Biochemist: What is the target, and where does our nanobody sit on it?

Target: MPPNPTGPTNVELRMLIRFLRRAANEYKAAIWDYVADLLEKPTRRRVEVNVGKINRLVNDGDVVVVPGKVLGYGVLSKRVTIAAWSFSRGALDAIKKAGAEAITIPELVRRNNKGSNVKIII

Starting nanobody: EVQLVESGGGLVQPGRSLTLSCAASGFSIIDRNMGWYRQAPGKQRELVAAIYVDVTLYADSVKGRFTISRDNAKNSIYLQMNSLRPEDTALYYCAAHYIAFGLSYWGQGTQVTVSS

Here is the predicted structure of the unmutated complex.
């Protein structure tokens, strides 16, 4: 089934995937190809991760990428940097309350071109 | 206060060119999904061109004729419109989308009319 190419969500996702493929090649960083692969899945098969799961898998100061949507169920207490395709309102609230940081995936790539020490959470 | 202000619209003859400008204030356009959309009377708003980081994307109807560009120092995007046709007549909007955080901002639009 072809995607709807004209909506802003679909348009941004297509451009993000292309950006990640270019970044993987330019920086010799396979992590960005892997993130792009997971984002190419249809919406119903795309990664969704609750903040509670992130909290169980990280330590303070960690940097993580979620190649999908971060949801607000559970408790976040660690001061983590979370890059994701999108965040629910509940997730943004939990991240703010924890003193953690929510960023976009291109911002993560800009901060850390090779993705060194970035945890991928799915 | 977030604002997007379009300019550069007007009445032009078929085959001519126009450059649209969109100046953003209250936020940085760096790493934002910036785009040009258009709406003709009685039609749905449609994407014309988008730029995200270093990636561009165009509607099929404008490929080869229109070019989106970005000037980070002026916090602005542009739409160079060449070989204009009557079917390009529309109200053109600048938009900024921050999909990760569920935010969208729209300008008021600038009218482009392509007519003999």
């Amino acid at each position: 089934m072809p995607p709807n190419p004209t909506g802003p969500t679909n348009v941004e996702l297509r451009m993000l995937i292309r950006f990640l493929r270019r970044a993987a090649n330019e920086y010799k960083a396979a992590i960005w190809d892997y993130v792009a692969d997971l984002l190419e899945k249809p919406t119903r098969r795309r990664v969704e991760v609750n903040v509670g799961k992130i909290n169980r898998l990280v330590n303070d100061g960690d940097v993580v990428v979620v190649p999908g949507k971060v949801l607000g169920y559970g408790v976040l207490s660690k001061r983590v940097t979370i890059a994701a395709w999108s965040f629910s309102r509940g997730a943004l609230d939990a991240i703010k309350k924890a003193g953690a940081e929510a960023i976009t995936i291109p911002e993560l790539v800009r901060r850390n071109n090779k993705g060194s020490n970035v945890k991928i959470i799915i | 206060e977030v604002q997007l202000v379009e300019s550069g619209g007007g009445l032009v003859q078929p085959g001519r060119s126009l450059t649209l400008s969109c100046a953003a204030s209250g936020f940085s356009i760096i790493d934002r999904n910036m785009g040009w959309y258009r709406q003709a009377p009685g039609k749905q708003r449609e994407l014309v061109a988008a730029i995200y980081v270093d990636v561009t994307l165009y509607a099929d109807s404008v490929k080869g004729r229109f070019t989106i560009s970005r000037d980070n120092a002026k916090n602005s995007i542009y739409l160079q419109m060449n070989s204009l046709r009557p079917e390009d007549t529309a109200l053109y909007y600048c938009a900024a989308h921050y999909i990760a955080f569920g935010l969208s901002y729209w300008g008021q639009g600038t009218q482009v009319t392509v007519s003999s």

Structural biologist: It is eL18, a protein of the large ribosomal subunit. Numbering each chain sequentially, without an antibody scheme, the binder's CDR2 lies against the target helix carrying Glu12, Met15 and Phe19, while CDR3 reaches the target's loop at Trp85 and Phe87. All structures and binding outcomes here are computed, and none has been measured.

Biochemist: Is the N33H, V53S candidate worth pursuing for binding?

Structural biologist: No, it is predicted to bind far worse. His33 touches target Glu12 and Met15 but lacks Asn33's hydrogen bond to Glu12. Ser53 keeps target Phe19 and loses Pro106. Either loss could matter. The starting design remains the parent, meaning the best so far, on which each candidate is built.

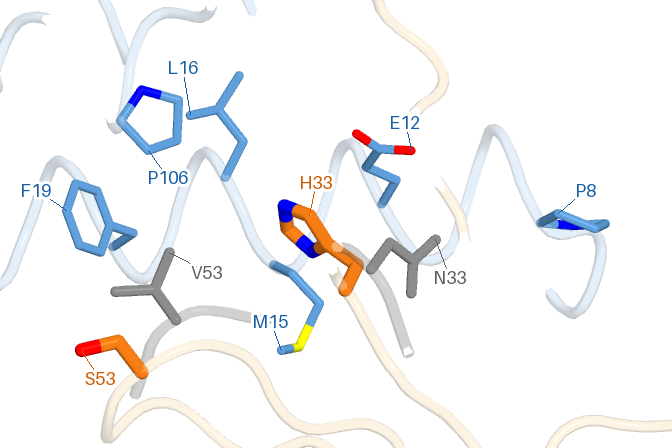
N33H and V53S near target Glu12, Met15, Phe19 and Pro106, with old side chains gray, new ones orange and target residues blue. Each close-up shows one of several predicted models, with close polar atoms joined by dashes; a bond that most other predictions lack is treated as absent in the text.

Biochemist: Do A50Y and H97Y leave binding intact?

Structural biologist: No, they severely impair predicted binding. In the parent, Ala50 rests on target Met15 and His97 on target Pro8. Tyrosines might crowd those spots, but this candidate cannot be placed reliably, so its contacts offer no explanation.

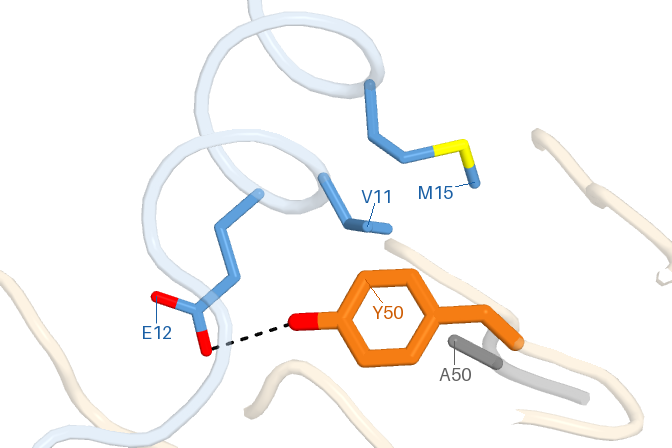
A50Y with target Val11, Glu12 and Met15.

Biochemist: Is binding worse or better with Y98N and I99S?

Structural biologist: Better, by prediction, and this becomes the parent. Ile99 lay against target Thr9, Glu12 and Trp85. Ser99 keeps Trp85 and hydrogen-bonds to Glu12 through both backbone and hydroxyl, plausibly suiting the carboxylate better. Asn98 only grazes target Thr104, where Tyr98 packed. Binder Ala100 adds a backbone bond to target Trp85, and binder Tyr37 and Trp106 reach target Pro8, though Glu12 loses its bond to binder Asn33 and its packing with binder Tyr52. Neither change can take sole credit.

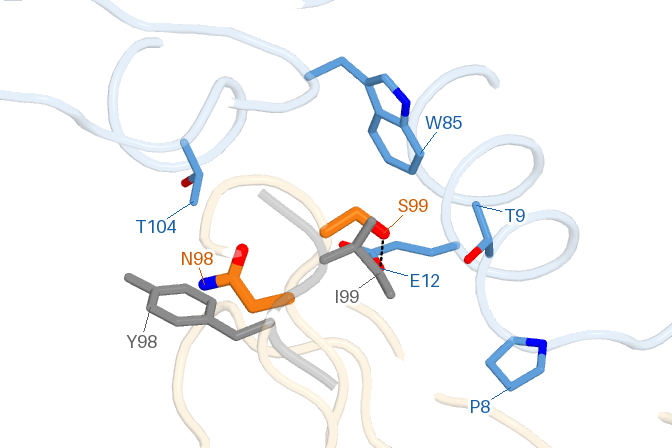
I99S and Y98N with target Thr9, Glu12, Trp85 and Thr104.

Biochemist: Do H97W, S99W and A100R make it a weaker binder?

Structural biologist: Yes, far weaker in the model. The nanobody shifts, losing Ser99's hydrogen bonds to target Glu12 and Ala100's backbone pairing with target Trp85 and Phe87. The larger side chains find other contacts, but together they probably don't fit the parent's CDR3 arrangement.

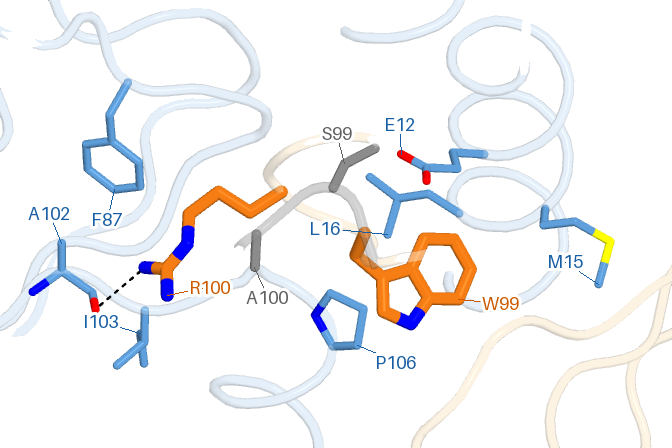
S99W and A100R with target Glu12, Met15, Phe87 and Ala102, the old binder overlaid on the new pose.

Biochemist: Should I expect D31N, L57I and S99D to leave binding intact, or change it?

Structural biologist: Expect a large change for the worse. Asn31 gives up the salt bridge to target Arg110, and Asp99 puts a negative charge beside target Glu12. Ile57 touches target Met15 as leucine did. The charge changes are the likelier culprits, though neither is isolated.

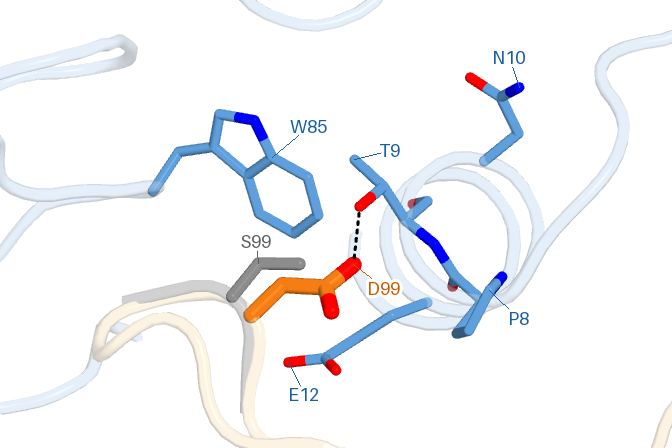
S99D with target Thr9, Glu12 and Trp85.

Biochemist: Before I put N98W on the order sheet, does it hurt binding?

Structural biologist: Yes, predicted binding suffers. In CDR3, Asn98 only brushes target Glu12 and Thr104, and Trp98 brushes Glu12 alone. Such faint contacts don't explain the drop.

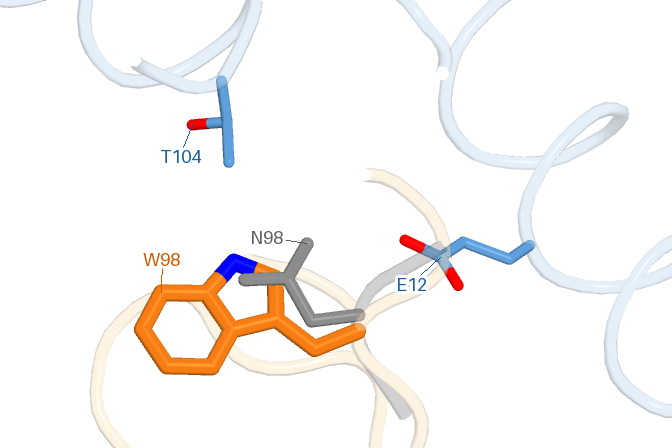
N98W with target Glu12 and Thr104.

Biochemist: Is the A100L candidate worth pursuing?

Structural biologist: No, its computed binding is far worse. Leucine lies against target Phe87 and Thr104, but Ala100's backbone bonds to target Trp85 and Phe87 disappear. Neighbouring binder Phe101 also loses target Phe87 and Ala102. The added bulk seems to hold the backbones apart.

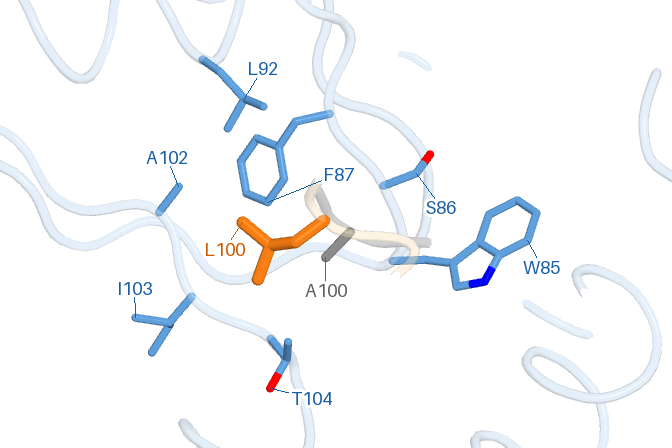
A100L with target Trp85, Phe87, Ala102 and Thr104.

Biochemist: Does binding survive N33R with S99R?

Structural biologist: It is badly impaired in the prediction. Arg33 bonds to the backbone of target Pro8 and spreads over Val11, Glu12 and Met15. Arg99 keeps the backbone bond to target Glu12, but the serine hydroxyl's bond is gone. Neither arginine forms a salt bridge with that glutamate, so their charges may be poorly compensated.

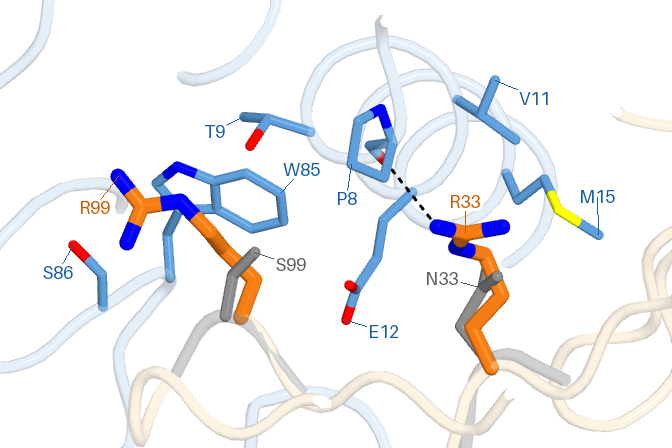
S99R and N33R with target Pro8, Glu12, Met15 and Trp85.

Biochemist: Is binding worse or better with L57E?

Structural biologist: Better, the model says. Leu57 in CDR2 simply touched target Met15. Glutamate retains that contact and forms salt bridges with target Arg14 and Arg18. Matching this positive stretch of helix apparently outweighs the loss of binder Asp54's salt bridge to target Arg22. This is the new parent.

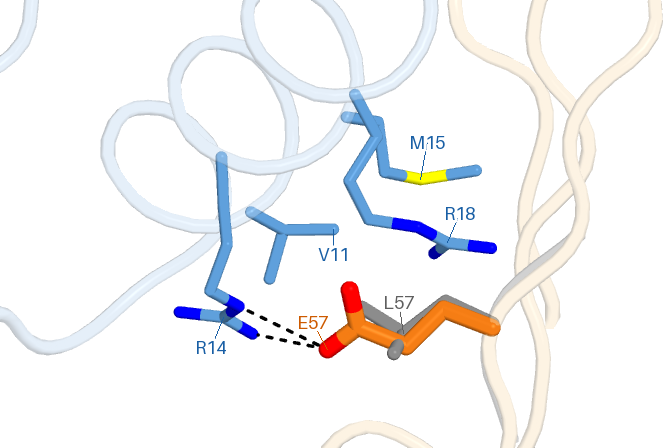
L57E with target Arg14, Met15 and Arg18.

Biochemist: Do D54E and V55T weaken the binder?

Structural biologist: Yes, it is predicted to be weaker. Glu54 loses the backbone bond to target Arg22 and stays near the like charge of target Glu26. Val55 covered target Met15, Arg18, Phe19 and Arg22, whereas threonine keeps only Arg22. A polar group may suit that greasy patch poorly, but both changes could contribute.

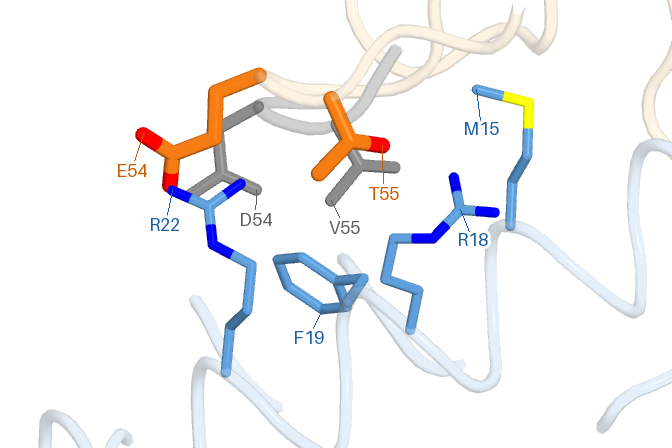
V55T and D54E with target Met15, Arg18, Phe19 and Arg22.

Biochemist: Should I expect A100M to preserve binding, or alter it?

Structural biologist: Expect it to worsen. Methionine reaches target Ala102 and Ile103, which binder Phe101 gives up, and Ala100's backbone pairing is lost again. The penalty is milder than with leucine, perhaps because methionine is flexible and binder Ser99 gains a bond to the backbone of target Trp85.

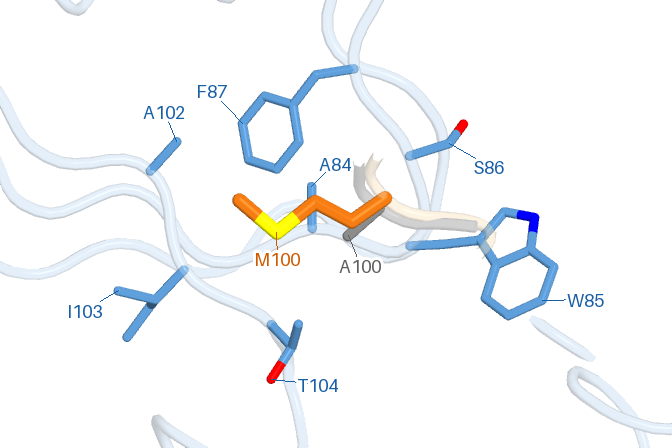
A100M with target Trp85, Phe87, Ala102 and Ile103.

Biochemist: Before I order F101T, does it hurt binding?

Structural biologist: Yes, modelled binding suffers. Phe101 sits among target Phe87, Leu92, Ala102 and Ile103, while threonine scarcely reaches Leu92. Binder Tyr52 and Ser99 gain hydrogen bonds, but these apparently cannot replace the ring's hydrophobic packing.

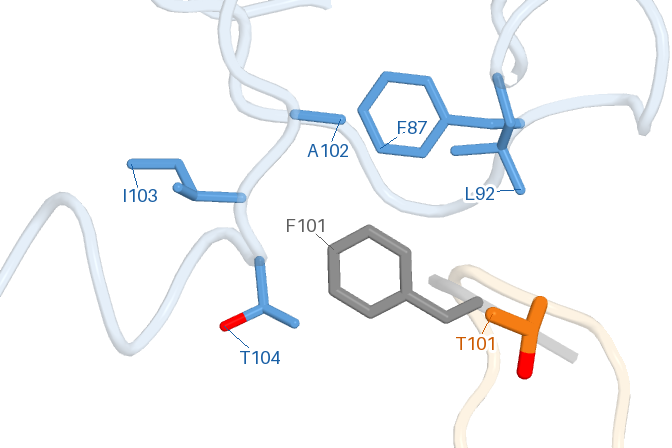
F101T with target Phe87, Leu92, Ala102 and Ile103.

Biochemist: Is a candidate with N33P, H97T and S99Y worth following up?

Structural biologist: No, it is predicted to bind much worse. Pro33 still touches target Glu12, but Thr97 leaves target Pro8, and Tyr99 lacks serine's side-chain bond to Glu12. Binder Ala100 also loses its backbone bond to target Trp85. Those CDR3 losses may add up, and proline could strain CDR1.

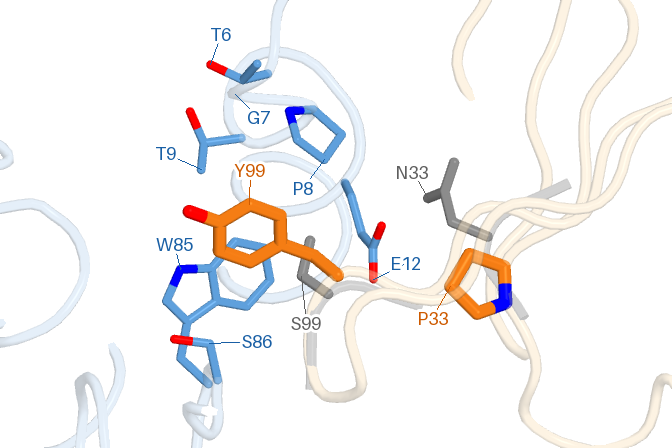
S99Y and N33P with target Thr9, Glu12, Trp85 and Ser86.

Biochemist: Do D31T, N33D and A50L leave binding intact?

Structural biologist: No, computed binding falls sharply. Thr31 cannot keep the salt bridge to target Arg110, and Asp33 brings a like charge up to target Glu12. Leu50 reaches target Val11 as well as Met15, while binder Leu47 loses Val11. Unfavourable charges and crowding are both plausible causes.

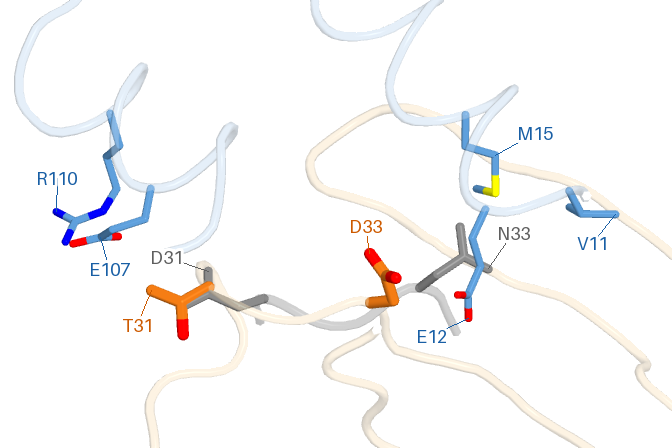
D31T and N33D with target Glu12, Glu107 and Arg110.

Biochemist: Is binding worse or better with D54Y?

Structural biologist: Neither, the prediction is about the same. Tyrosine gives up Asp54's backbone bond to target Arg22, but rests on target Phe19 and Arg22 and removes the like charge near Glu26. The effects may cancel, and the parent stays.

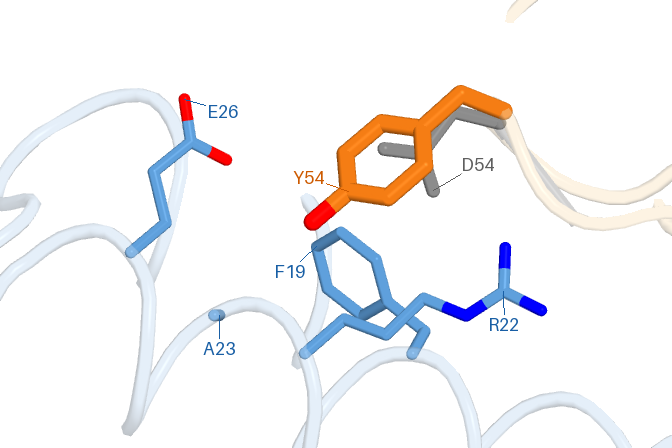
D54Y with target Phe19, Arg22 and Glu26.

Biochemist: Does S99R alone make this a weaker binder?

Structural biologist: Yes, weaker as modelled. Arginine keeps the backbone bond to target Glu12 but loses the side-chain one, and its charge ends up near target Lys69. Binder Trp106 also leaves target Pro8. This isolated change suggests that serine's small hydroxyl side chain is valuable here.

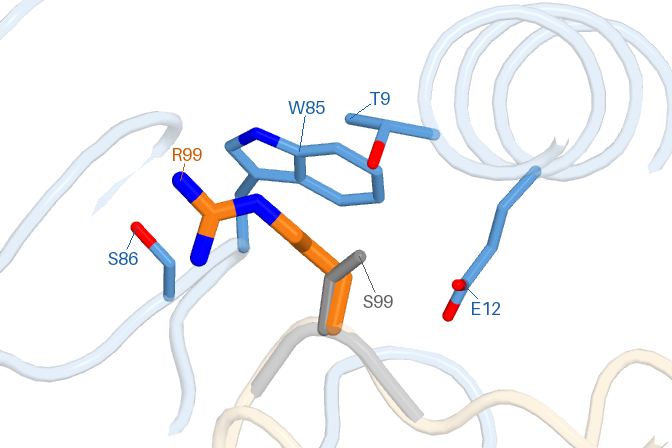
S99R with target Glu12, Trp85 and Ser86.

Biochemist: Should I expect R32Y, N33L and Y52L to leave binding as it is, or change it?

Structural biologist: Expect a change for the better, and all three carry into the parent. Asn33 touched only target Glu12, whereas Leu33 also covers Val11 and Met15. Leu52 keeps target Met15 and Leu16, giving up tyrosine's contacts with Glu12 and Pro106. Binder position 32 has no lasting contact either way. Binder Ile30 gains target Arg110, while binder Tyr37 and Trp106 leave target Pro8. The leucines may fit the helix's hydrophobic face better, but the contributions can't be separated.

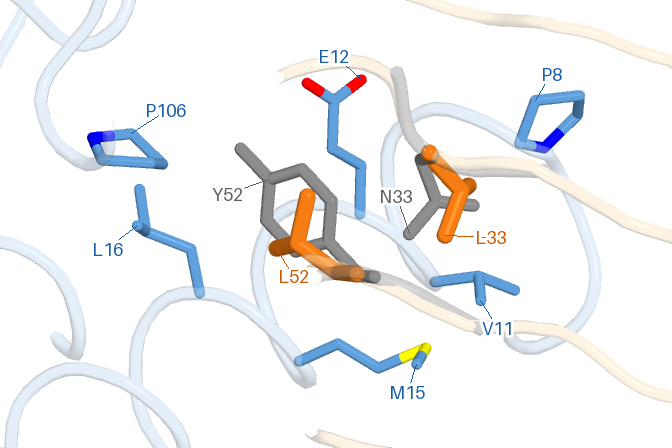
Y52L and N33L with target Val11, Glu12, Met15 and Leu16.

Biochemist: Before T56W goes on the order sheet, does it hurt binding?

Structural biologist: No, it is predicted to be essentially neutral, and the parent keeps Thr56. Either residue bonds to target Arg18 through its own backbone, which probably explains why the side chain matters little.

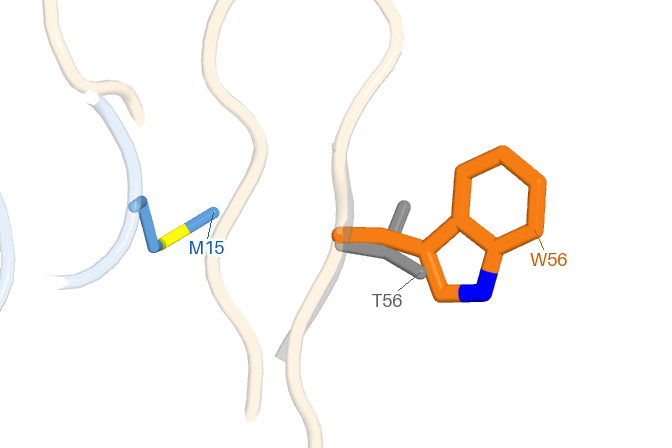
T56W with target Met15.

Biochemist: Is the I30E, H97R candidate worth pursuing?

Structural biologist: Not for binding, which is computed to be about unchanged. Glu30 adds a salt bridge to target Arg110, where isoleucine only packed. Arg97 loses histidine's contact with target Pro8 and just skims Asn4 and Glu12. A gain may offset a loss, and neither change is kept.

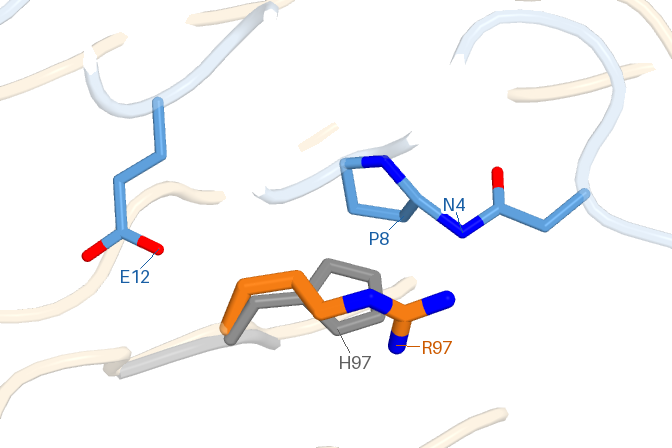
H97R with target Asn4, Pro8 and Glu12.

Biochemist: Which design ranks best overall?

Structural biologist: The one carrying R32Y, N33L, Y52L, L57E, Y98N and I99S. It is predicted to bind far better than the start, with a confidently modelled interface.

Its sequence: EVQLVESGGGLVQPGRSLTLSCAASGFSIIDYLMGWYRQAPGKQRELVAAILVDVTEYADSVKGRFTISRDNAKNSIYLQMNSLRPEDTALYYCAAHNSAFGLSYWGQGTQVTVSS

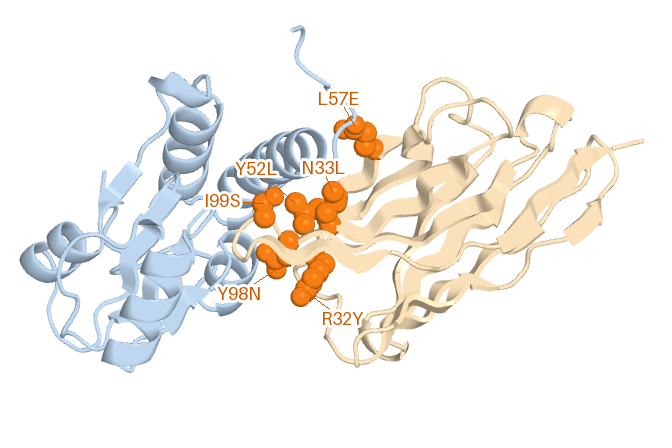
The whole final complex, with the target pale blue, the binder pale orange and side chains that differ from the start as orange spheres.

Biochemist: So what does this target want from a binder?

Structural biologist: In CDR3, the predictions favor a small hydrogen-bonding Ser99 for target Glu12, a small Ala100 that lets the backbone pair with target Trp85 and Phe87, and a large hydrophobic Phe101 for the patch around target Leu92 and Ile103. Along the target helix from Val11 to Phe19, they favor modest aliphatic side chains at binder positions 33, 50, 52, 53 and 55, although that evidence comes from combined changes. Acids suit the basic edges, with Glu57 facing target Arg14 and Arg18 and, less certainly, Asp31 facing target Arg110.

Binder positions 54 and 56 each tolerate an aromatic residue without predicted gain. The predictions argue against tryptophan at 98, bulk at 99 or 100, a small polar residue at 101 and, judging from combined changes, negative charge at 33 or 99 beside target Glu12.